# Fitting a nanobody to a TusA family sulfurtransferase

The surface this nanobody covers is an exposed strand, the acidic loop leading into it and one side of a neighbouring helix. It belongs to a sulfurtransferase TusA family protein from Thalassospira.

Target sequence: MSTSSSDDFDVILDARGLICPMPVLKAKKTLRDVPAGGVLKVMATDPGSVADMKAFCEMTGNRLRSSEKSDDVFIYHIEKVAP

Starting nanobody: QVQLVETGGGLVQPGGSLRLSCTASGFTSPIPFMNWVRQAPGKGLEWLSGINTFNGNTYYADSVKGRFTISRDNAKNTLYLQMNSLQPDDTAVYFCAKGTRYIDPSGYPSFILDYWGQGTQVTVSS

In silico complex, binder last:
């Protein structure tokens, strides 16, 4: 149980255990359901997801708010910018 | 920097009332679902009430329906729980919690409470 957190998101996609490119493909699918301005949190364990998420956000215009690693989990916060 | 902070707990006699507050900070978008949950000594977590902040719809567990009222002050970004007719069985730590949509690795959707405050103690005793 957490008493505080800087984590701000509307939807969590748990992609741990998935091998690239599955985390980014599932993130793309899930973002369809995130309203503009909303934030998707993605958790992944495949380190290849770092490059995939960066490229995806650059290509689609969605904002990669953060990309961090905690306890062997890669955590991404992606803001839905435009339809 | 995301925080949920509960206040307003304390000692109250049976039949009394308390109003709990939960202040949210560090969120960059509106929190769509806010909830109250309690944990009595030696017991599991019990969901009590929730509010959809976009449309104002409120929901209550049967155990508290009619005695507890959830509300939100949009101007203060504060969630409230008005608790009336308190009894010793209401003694617990009361938590404010954010609800969120969760998609597991197989793509299965569910609803979870992913951010919790520290809790505030409510003790109902003579």

Every structure and every effect on binding here is a computational judgement, not a measurement. Numbering runs sequentially along each chain and follows no antibody scheme. Each round mutates the nanobody's binding loops (CDRs) in the best design so far, and only predicted improvements are carried forward.

## Round 1: Ile103Val

In CDR3, the binder's Ile103 forms backbone hydrogen bonds with target Ile12 and Asp14 and rests against Leu13 and Thr30. Is Ile103Val a help, a hindrance or neither?

Prediction: A hindrance. The variant cannot be placed reliably on the target. Valine is a carbon smaller and may fill the space between strand and helix less well.

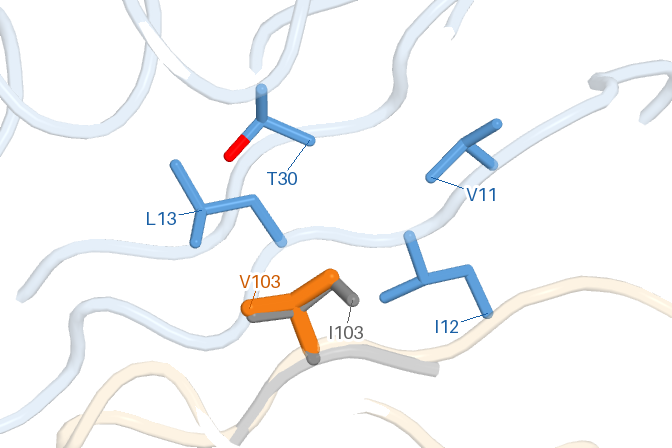
Ile103Val, with the old side chain gray, the new one orange, and target Val11, Ile12, Leu13 and Thr30 blue. Each close-up shows one of several predicted models, with close polar atoms joined by dashes; the description keeps to bonds found in a majority of the models.

## Round 2: Phe27Trp and Tyr102Leu

Phe27 in CDR1 touches target Asp8. Tyr102 in CDR3 lies against target Ile12 and Asp14, hydrogen bonding to the latter. True or false: would Phe27Trp with Tyr102Leu cost some binding?

Prediction: True, binding is lost, and no dependable pose emerges. Leucine cannot supply tyrosine's side-chain hydrogen bond, though the bulkier tryptophan could also be responsible.

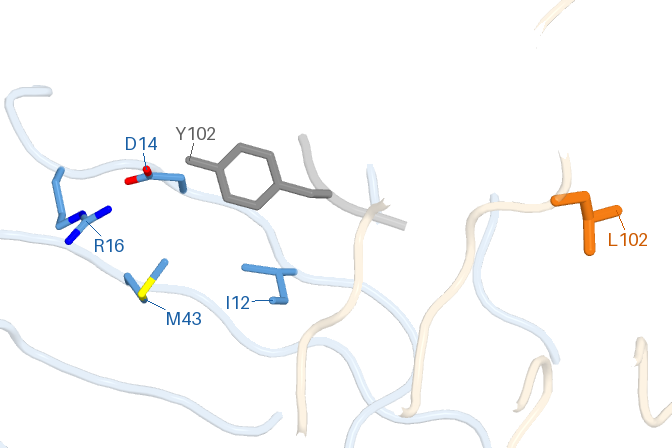
Tyr102Leu laid onto the earlier pose, beside target Ile12, Asp14, Arg16 and Met43.

## Round 3: Lys98Ile and Pro105Leu

In CDR3, Lys98 hydrogen bonds to the backbone of target Phe9, and Pro105 leans on target Asp14. Does binding rise after Lys98Ile and Pro105Leu?

Prediction: No, it falls. The binder's placement becomes uncertain. Losing either lysine's hydrogen bond or proline's restraint on the loop could explain this.

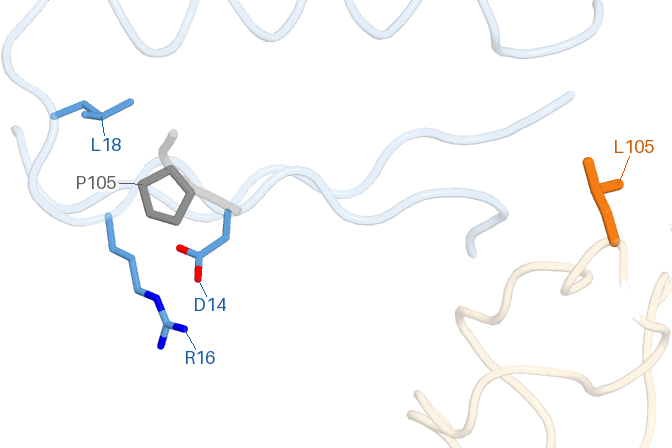
Pro105Leu laid onto the earlier pose, near target Asp14, Arg16 and Leu18.

## Round 4: Pro105Asp

The binder's Pro105 still sits against target Asp14. If Pro105Asp is the only difference, does binding remain the same?

Prediction: No, it decreases, with no trustworthy pose. In this version of the loop, the new carboxylate may lie uncomfortably close to that of target Asp14.

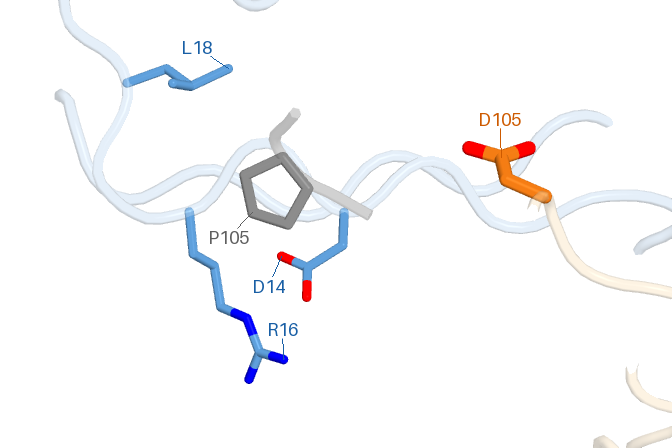
Pro105Asp overlaid on the earlier pose, with target Asp14, Arg16 and Leu18.

## Round 5: Thr100Lys and Pro105Asp

In CDR3, Thr100 contacts target Phe9 and Ile12, while Pro105 contacts target Asp14. Should Thr100Lys with Pro105Asp raise or lower binding?

Prediction: Raise it, most likely by a lot. Both mutations are carried forward.

The binder shifts on the target. Lys100 lies along target Ser6, Phe9 and Asp10 and hydrogen bonds to the Phe9 backbone, while Asp105 forms a salt bridge with target Lys26. The binder's Phe27 and Thr28 let go of target Asp8. In exchange, its Phe33 meets target Val11, and its Asn52 and Asn55 hydrogen bond to target Asp33.

Lysine plausibly suits the acidic loop. Since Pro105Asp alone is unfavorable, Lys100 appears to make the difference, though it may need the aspartate as a partner.

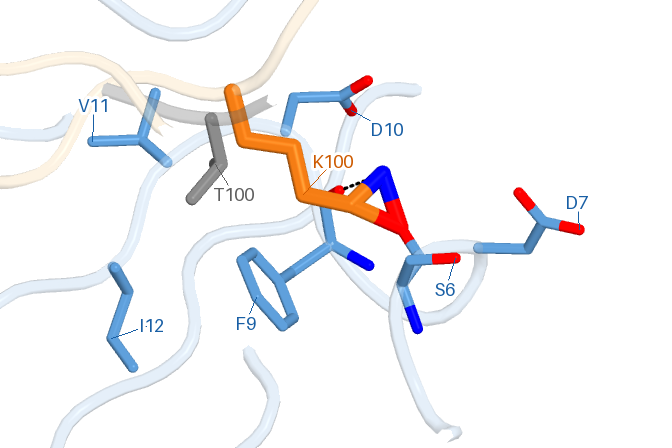
Thr100Lys among target Ser6, Asp7, Phe9, Asp10, Val11 and Ile12.

## Round 6: Arg101Leu

Arg101 in CDR3 pairs its backbone with target Asp10 and Ile12, touches Val11 and forms a salt bridge with Asp33. Does Arg101Leu compromise binding?

Prediction: It doesn't; it strengthens it, and Leu101 joins the best design so far.

Leucine keeps the backbone pairing and nestles against target Val11 and Asp33. The binder's Asp105 trades its salt bridge for a backbone hydrogen bond with target Asp14, and its Ile103 loses touch with target Val11 and Thr30. A snug nonpolar fit at position 101 may be worth more than a charge pair, which must compete with water.

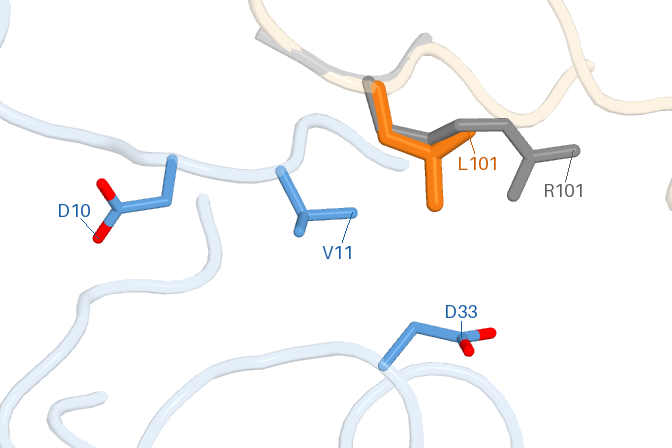
Arg101Leu beside target Asp10, Val11 and Asp33.

## Round 7: Tyr59Leu and Ile103Val

Tyr59 in CDR2 only grazes target Asp33. The binder's Ile103 pairs with the target strand and touches its Leu13. What is the verdict on Tyr59Leu with Ile103Val: help, hindrance or neither?

Prediction: A hindrance. Leu59 makes no lasting contact, while Val103 keeps the pairing and touches target Leu13 and Thr30. These contacts do not clearly explain the decline, although it agrees with round 1.

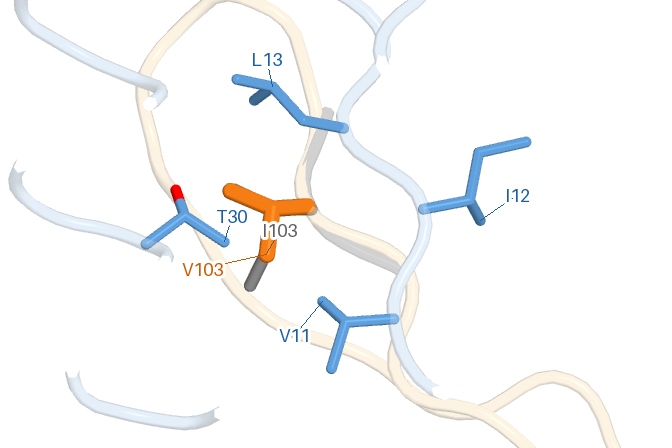
Ile103Val with target Val11, Ile12, Leu13 and Thr30.

## Round 8: Asn55Lys and Leu101Lys

Asn55 in CDR2 hydrogen bonds to target Asp33 and the Arg32 backbone. The binder's Leu101 pairs with the strand and covers target Val11 and Asp33. True or false: would Asn55Lys with Leu101Lys cost binding?

Prediction: True, a great deal is lost, and no reliable pose remains. A nearby acid does not guarantee a good site for lysine. The pair probably sacrifices asparagine's hydrogen-bond geometry, leucine's fit or both.

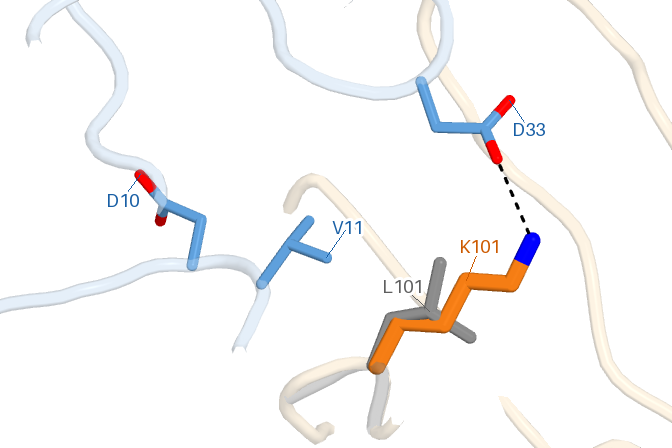
Leu101Lys near target Asp10, Val11 and Asp33.

## Round 9: Lys100Asp and Gly107Ala

In CDR3, Lys100 lies against target Phe9 and Asp10 and bonds to the Phe9 backbone, while Gly107 brushes target Lys26. Does binding rise after Lys100Asp and Gly107Ala?

Prediction: No, it falls steeply. The complex cannot be modelled with confidence. The acidic loop probably repels aspartate, but alanine might also restrict a bend that glycine allows.

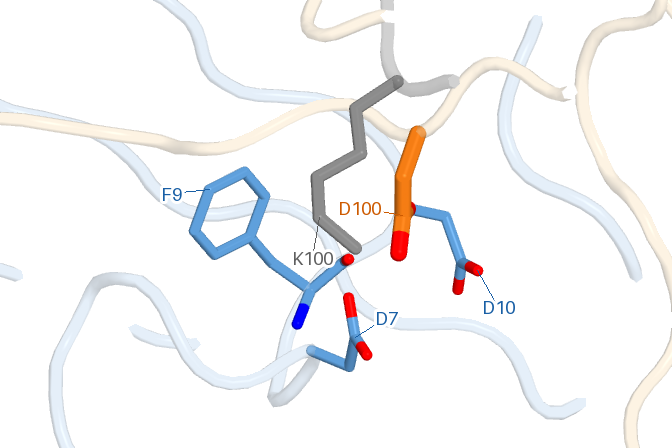
Lys100Asp laid onto the earlier pose, beside target Asp7, Phe9 and Asp10.

## Round 10: Leu101Val and Ser106Asn

In CDR3, the Leu101 side chain meets target Val11 and Asp33, and Ser106 just reaches target Lys26. With Leu101Val and Ser106Asn as the only differences, does binding stay the same?

Prediction: No, it decreases sharply. Val101 retains the backbone pairing and target Val11 but loses Asp33, and Asn106 finds no stable partner. The binder's Asn55 also loses its bond to target Arg32. Valine may be too short, though this round cannot separate the mutations.

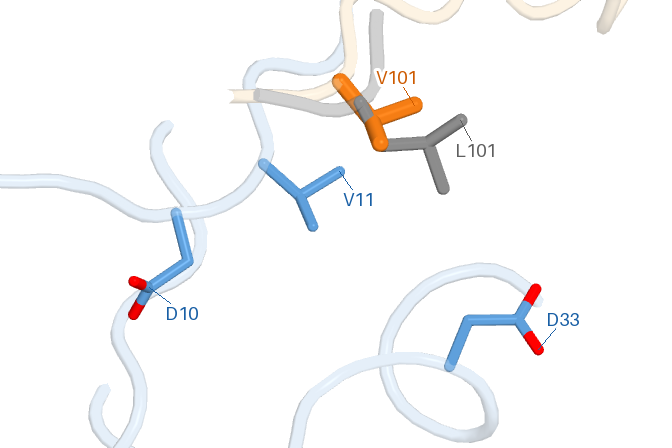
Leu101Val with target Asp10, Val11 and Asp33.

## Round 11: Leu101Trp

The binder's Leu101 sits against target Val11 on the strand and Asp33 on the helix. Relative to the best design so far, should Leu101Trp raise or lower binding?

Prediction: Lower it, most likely by a wide margin. No convincing pose is found. The large, rigid ring may crowd a spot where the backbones need to meet.

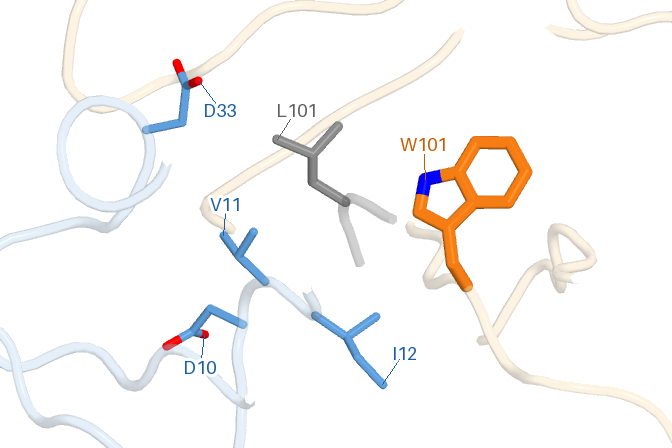
Leu101Trp overlaid on the earlier pose, with target Asp10, Val11, Ile12 and Asp33.

## Round 12: Phe54Tyr

Phe54 in CDR2 rests on target Pro35, just beyond the helix. Does Phe54Tyr compromise binding?

Prediction: No, binding is intact and about the same, so Phe54 stays. Tyrosine touches target Val34 as well as Pro35. Either aromatic ring seems to suit the proline, with the hydroxyl adding little.

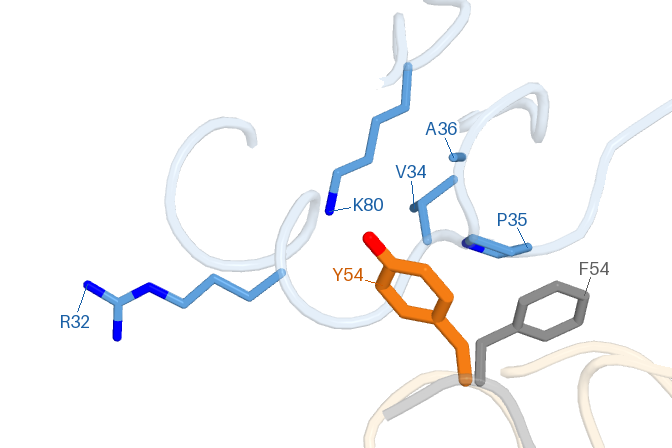
Phe54Tyr among target Arg32, Val34, Pro35, Ala36 and Lys80.

## Round 13: Leu101Glu and Asp105Pro

The binder's Leu101 contacts target Val11 and Asp33. Its Asp105 bonds backbone to backbone with target Asp14 and touches Leu18. Are Leu101Glu and Asp105Pro together a help, a hindrance or neither?

Prediction: A major hindrance, leaving the pose in doubt. Glutamate would bring negative charge near target Asp33, and proline lacks a backbone hydrogen to donate. Either could be damaging.

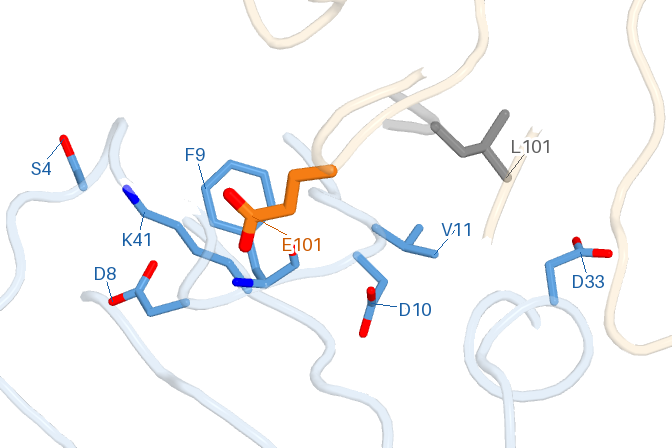
Leu101Glu laid onto the earlier pose, with target residues including Asp10, Val11 and Asp33.

## Round 14: Ile112Tyr

Ile112 in CDR3 has only glancing contact with target Ile12. True or false: would Ile112Tyr cost some binding?

Prediction: True, binding weakens. Tyr112 has no consistent contact with the target, so the interface offers little explanation. An effect on the loop's own shape is possible.

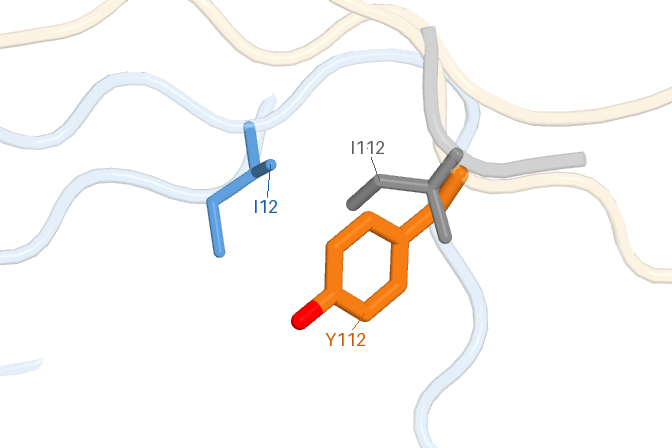
Ile112Tyr near target Ile12.

## Round 15: Asp114Ser

Asp114 in CDR3 has no steady partner on the target in the best design so far. Does binding rise after Asp114Ser?

Prediction: No, it stays roughly flat, and Asp114 is retained. Serine also makes no lasting contact, which suggests that this position contributes little in the current pose.

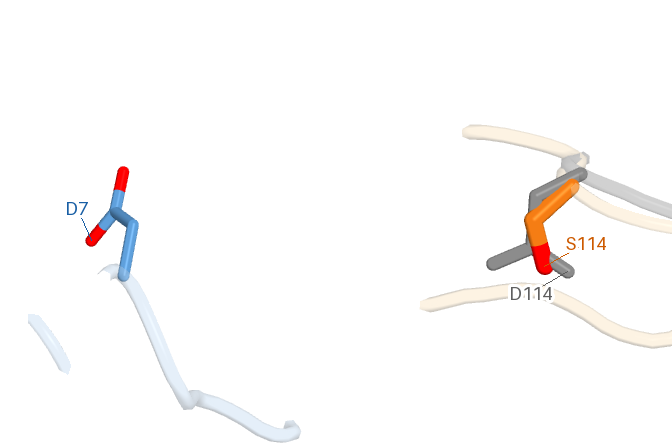
Asp114Ser with target Asp7.

## Round 16: Phe33Tyr and Ile103Val

Phe33 in CDR1 lies against target Asp10 and Val11. The binder's Ile103 pairs with the strand and touches target Leu13. If only Phe33Tyr and Ile103Val are introduced, does binding remain the same?

Prediction: No, it decreases greatly. Tyr33 adds a hydrogen bond to the backbone of target Asp33 and Val103 adds contact with target Thr30, but the binder's Asp105 loses its backbone bond to target Asp14. Frayed strand pairing may outweigh the gains. Valine is already suspect, while tyrosine's share is unknown.

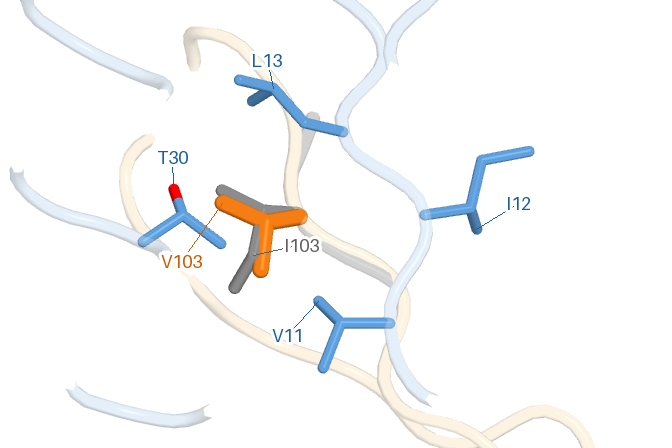
Ile103Val beside target Val11, Ile12, Leu13 and Thr30.

## Round 17: Asn52Asp and Phe54Ala

In CDR2, Asn52 hydrogen bonds to the backbone of target Asp33, and Phe54 covers target Pro35. Should Asn52Asp with Phe54Ala raise or lower binding?

Prediction: Lower it, most likely severely. The binder has no credible placement. Aspartate cannot donate asparagine's hydrogen bond and alanine has no ring to lay on proline, so both may loosen CDR2.

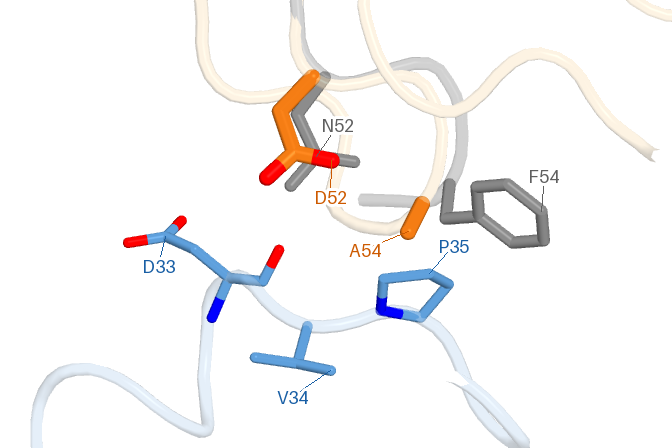
Asn52Asp and Phe54Ala overlaid on the earlier pose, with target Asp33, Val34 and Pro35.

## Round 18: Leu101Val

The binder's Leu101 pairs with target Asp10 and Ile12 while its side chain spans Val11 and Asp33. Does Leu101Val on its own compromise binding?

Prediction: Yes, binding is badly compromised. Valine keeps the pairing and target Val11 but no longer touches Asp33. This mutation is thus enough to produce a drop like that of round 10, probably because it cannot reach from strand to helix.

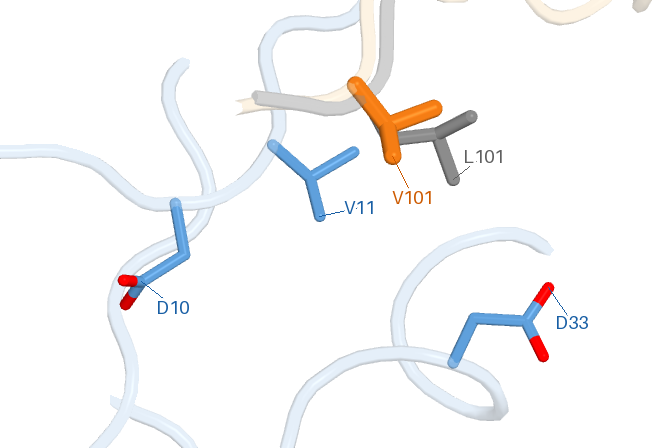
Leu101Val next to target Asp10, Val11 and Asp33.

## Round 19: Asn55Tyr and Ile103Met

The binder's Asn55 hydrogen bonds to target Arg32 and Asp33, and its Ile103 pairs with the strand and rests on target Leu13. Is Asn55Tyr with Ile103Met a help, a hindrance or neither?

Prediction: A hindrance. Tyr55 instead lies on target Val34 and Pro35, bonding to Lys80 and the backbones of Val34 and Ala36. Met103 keeps the pairing but swaps target Leu13 for Thr30. The binder's Asp105 regains its salt bridge with target Lys26, yet Lys100 and Asp105 lose their bonds to the target backbone. Those bonds may matter more than the new contacts, though neither mutation can be singled out.

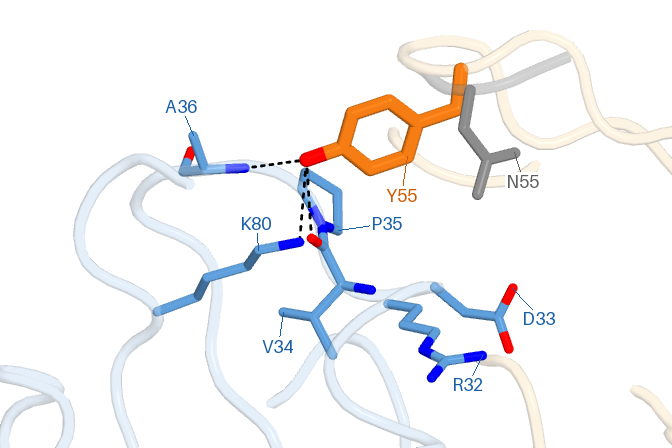
Asn55Tyr among target Arg32, Asp33, Val34, Pro35, Ala36 and Lys80.

## The resulting design

The best design overall carries Thr100Lys, Arg101Leu and Pro105Asp. It is predicted to bind far better than the starting nanobody, and its interface is modelled with confidence.

Final sequence: QVQLVETGGGLVQPGGSLRLSCTASGFTSPIPFMNWVRQAPGKGLEWLSGINTFNGNTYYADSVKGRFTISRDNAKNTLYLQMNSLQPDDTAVYFCAKGKLYIDDSGYPSFILDYWGQGTQVTVSS

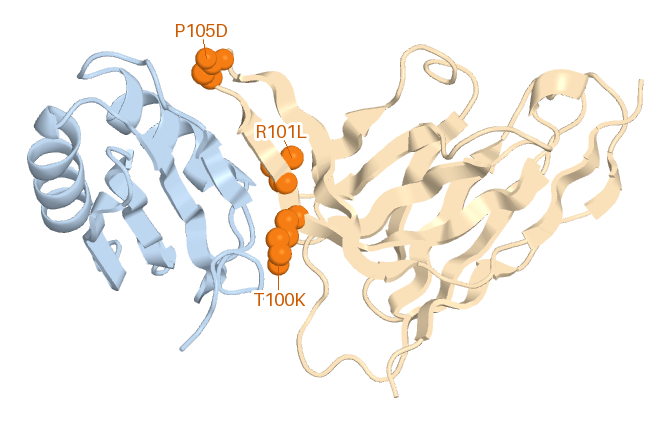
The whole final complex, with the target pale blue, the binder pale orange and the side chains that differ from the start as orange spheres.

## What does this target want from a binder?

The predictions favor a CDR3 that runs alongside the target strand, with binder positions 101, 103 and 105 pairing with the backbone of target Asp10, Ile12 and Asp14. The clearest preference is for leucine at 101, which reaches both target Val11 and Asp33. Arginine does less well there, and valine and tryptophan far less well. Isoleucine is preferred to valine at 103, beside target Leu13. Lys100, facing the acidic loop, is favored together with Asp105, while Tyr102 supplies a ring and a hydrogen bond at target Asp14.

Around this core, the favored design has the small amides of Asn52, Asn55 and Asn57 bonding to target Asp33. It also has phenylalanine at binder position 33 against target Val11, and an aromatic ring at 54 on target Pro35, where tyrosine serves about as well as phenylalanine.

The predictions discourage tyrosine at binder position 112. On the weaker evidence of paired mutations, they also discourage an acid at 100 or 52, lysine or glutamate at 101, and large replacements at 55. Extra side-chain contacts are not expected to pay when they come at the expense of hydrogen bonds to the target's backbone.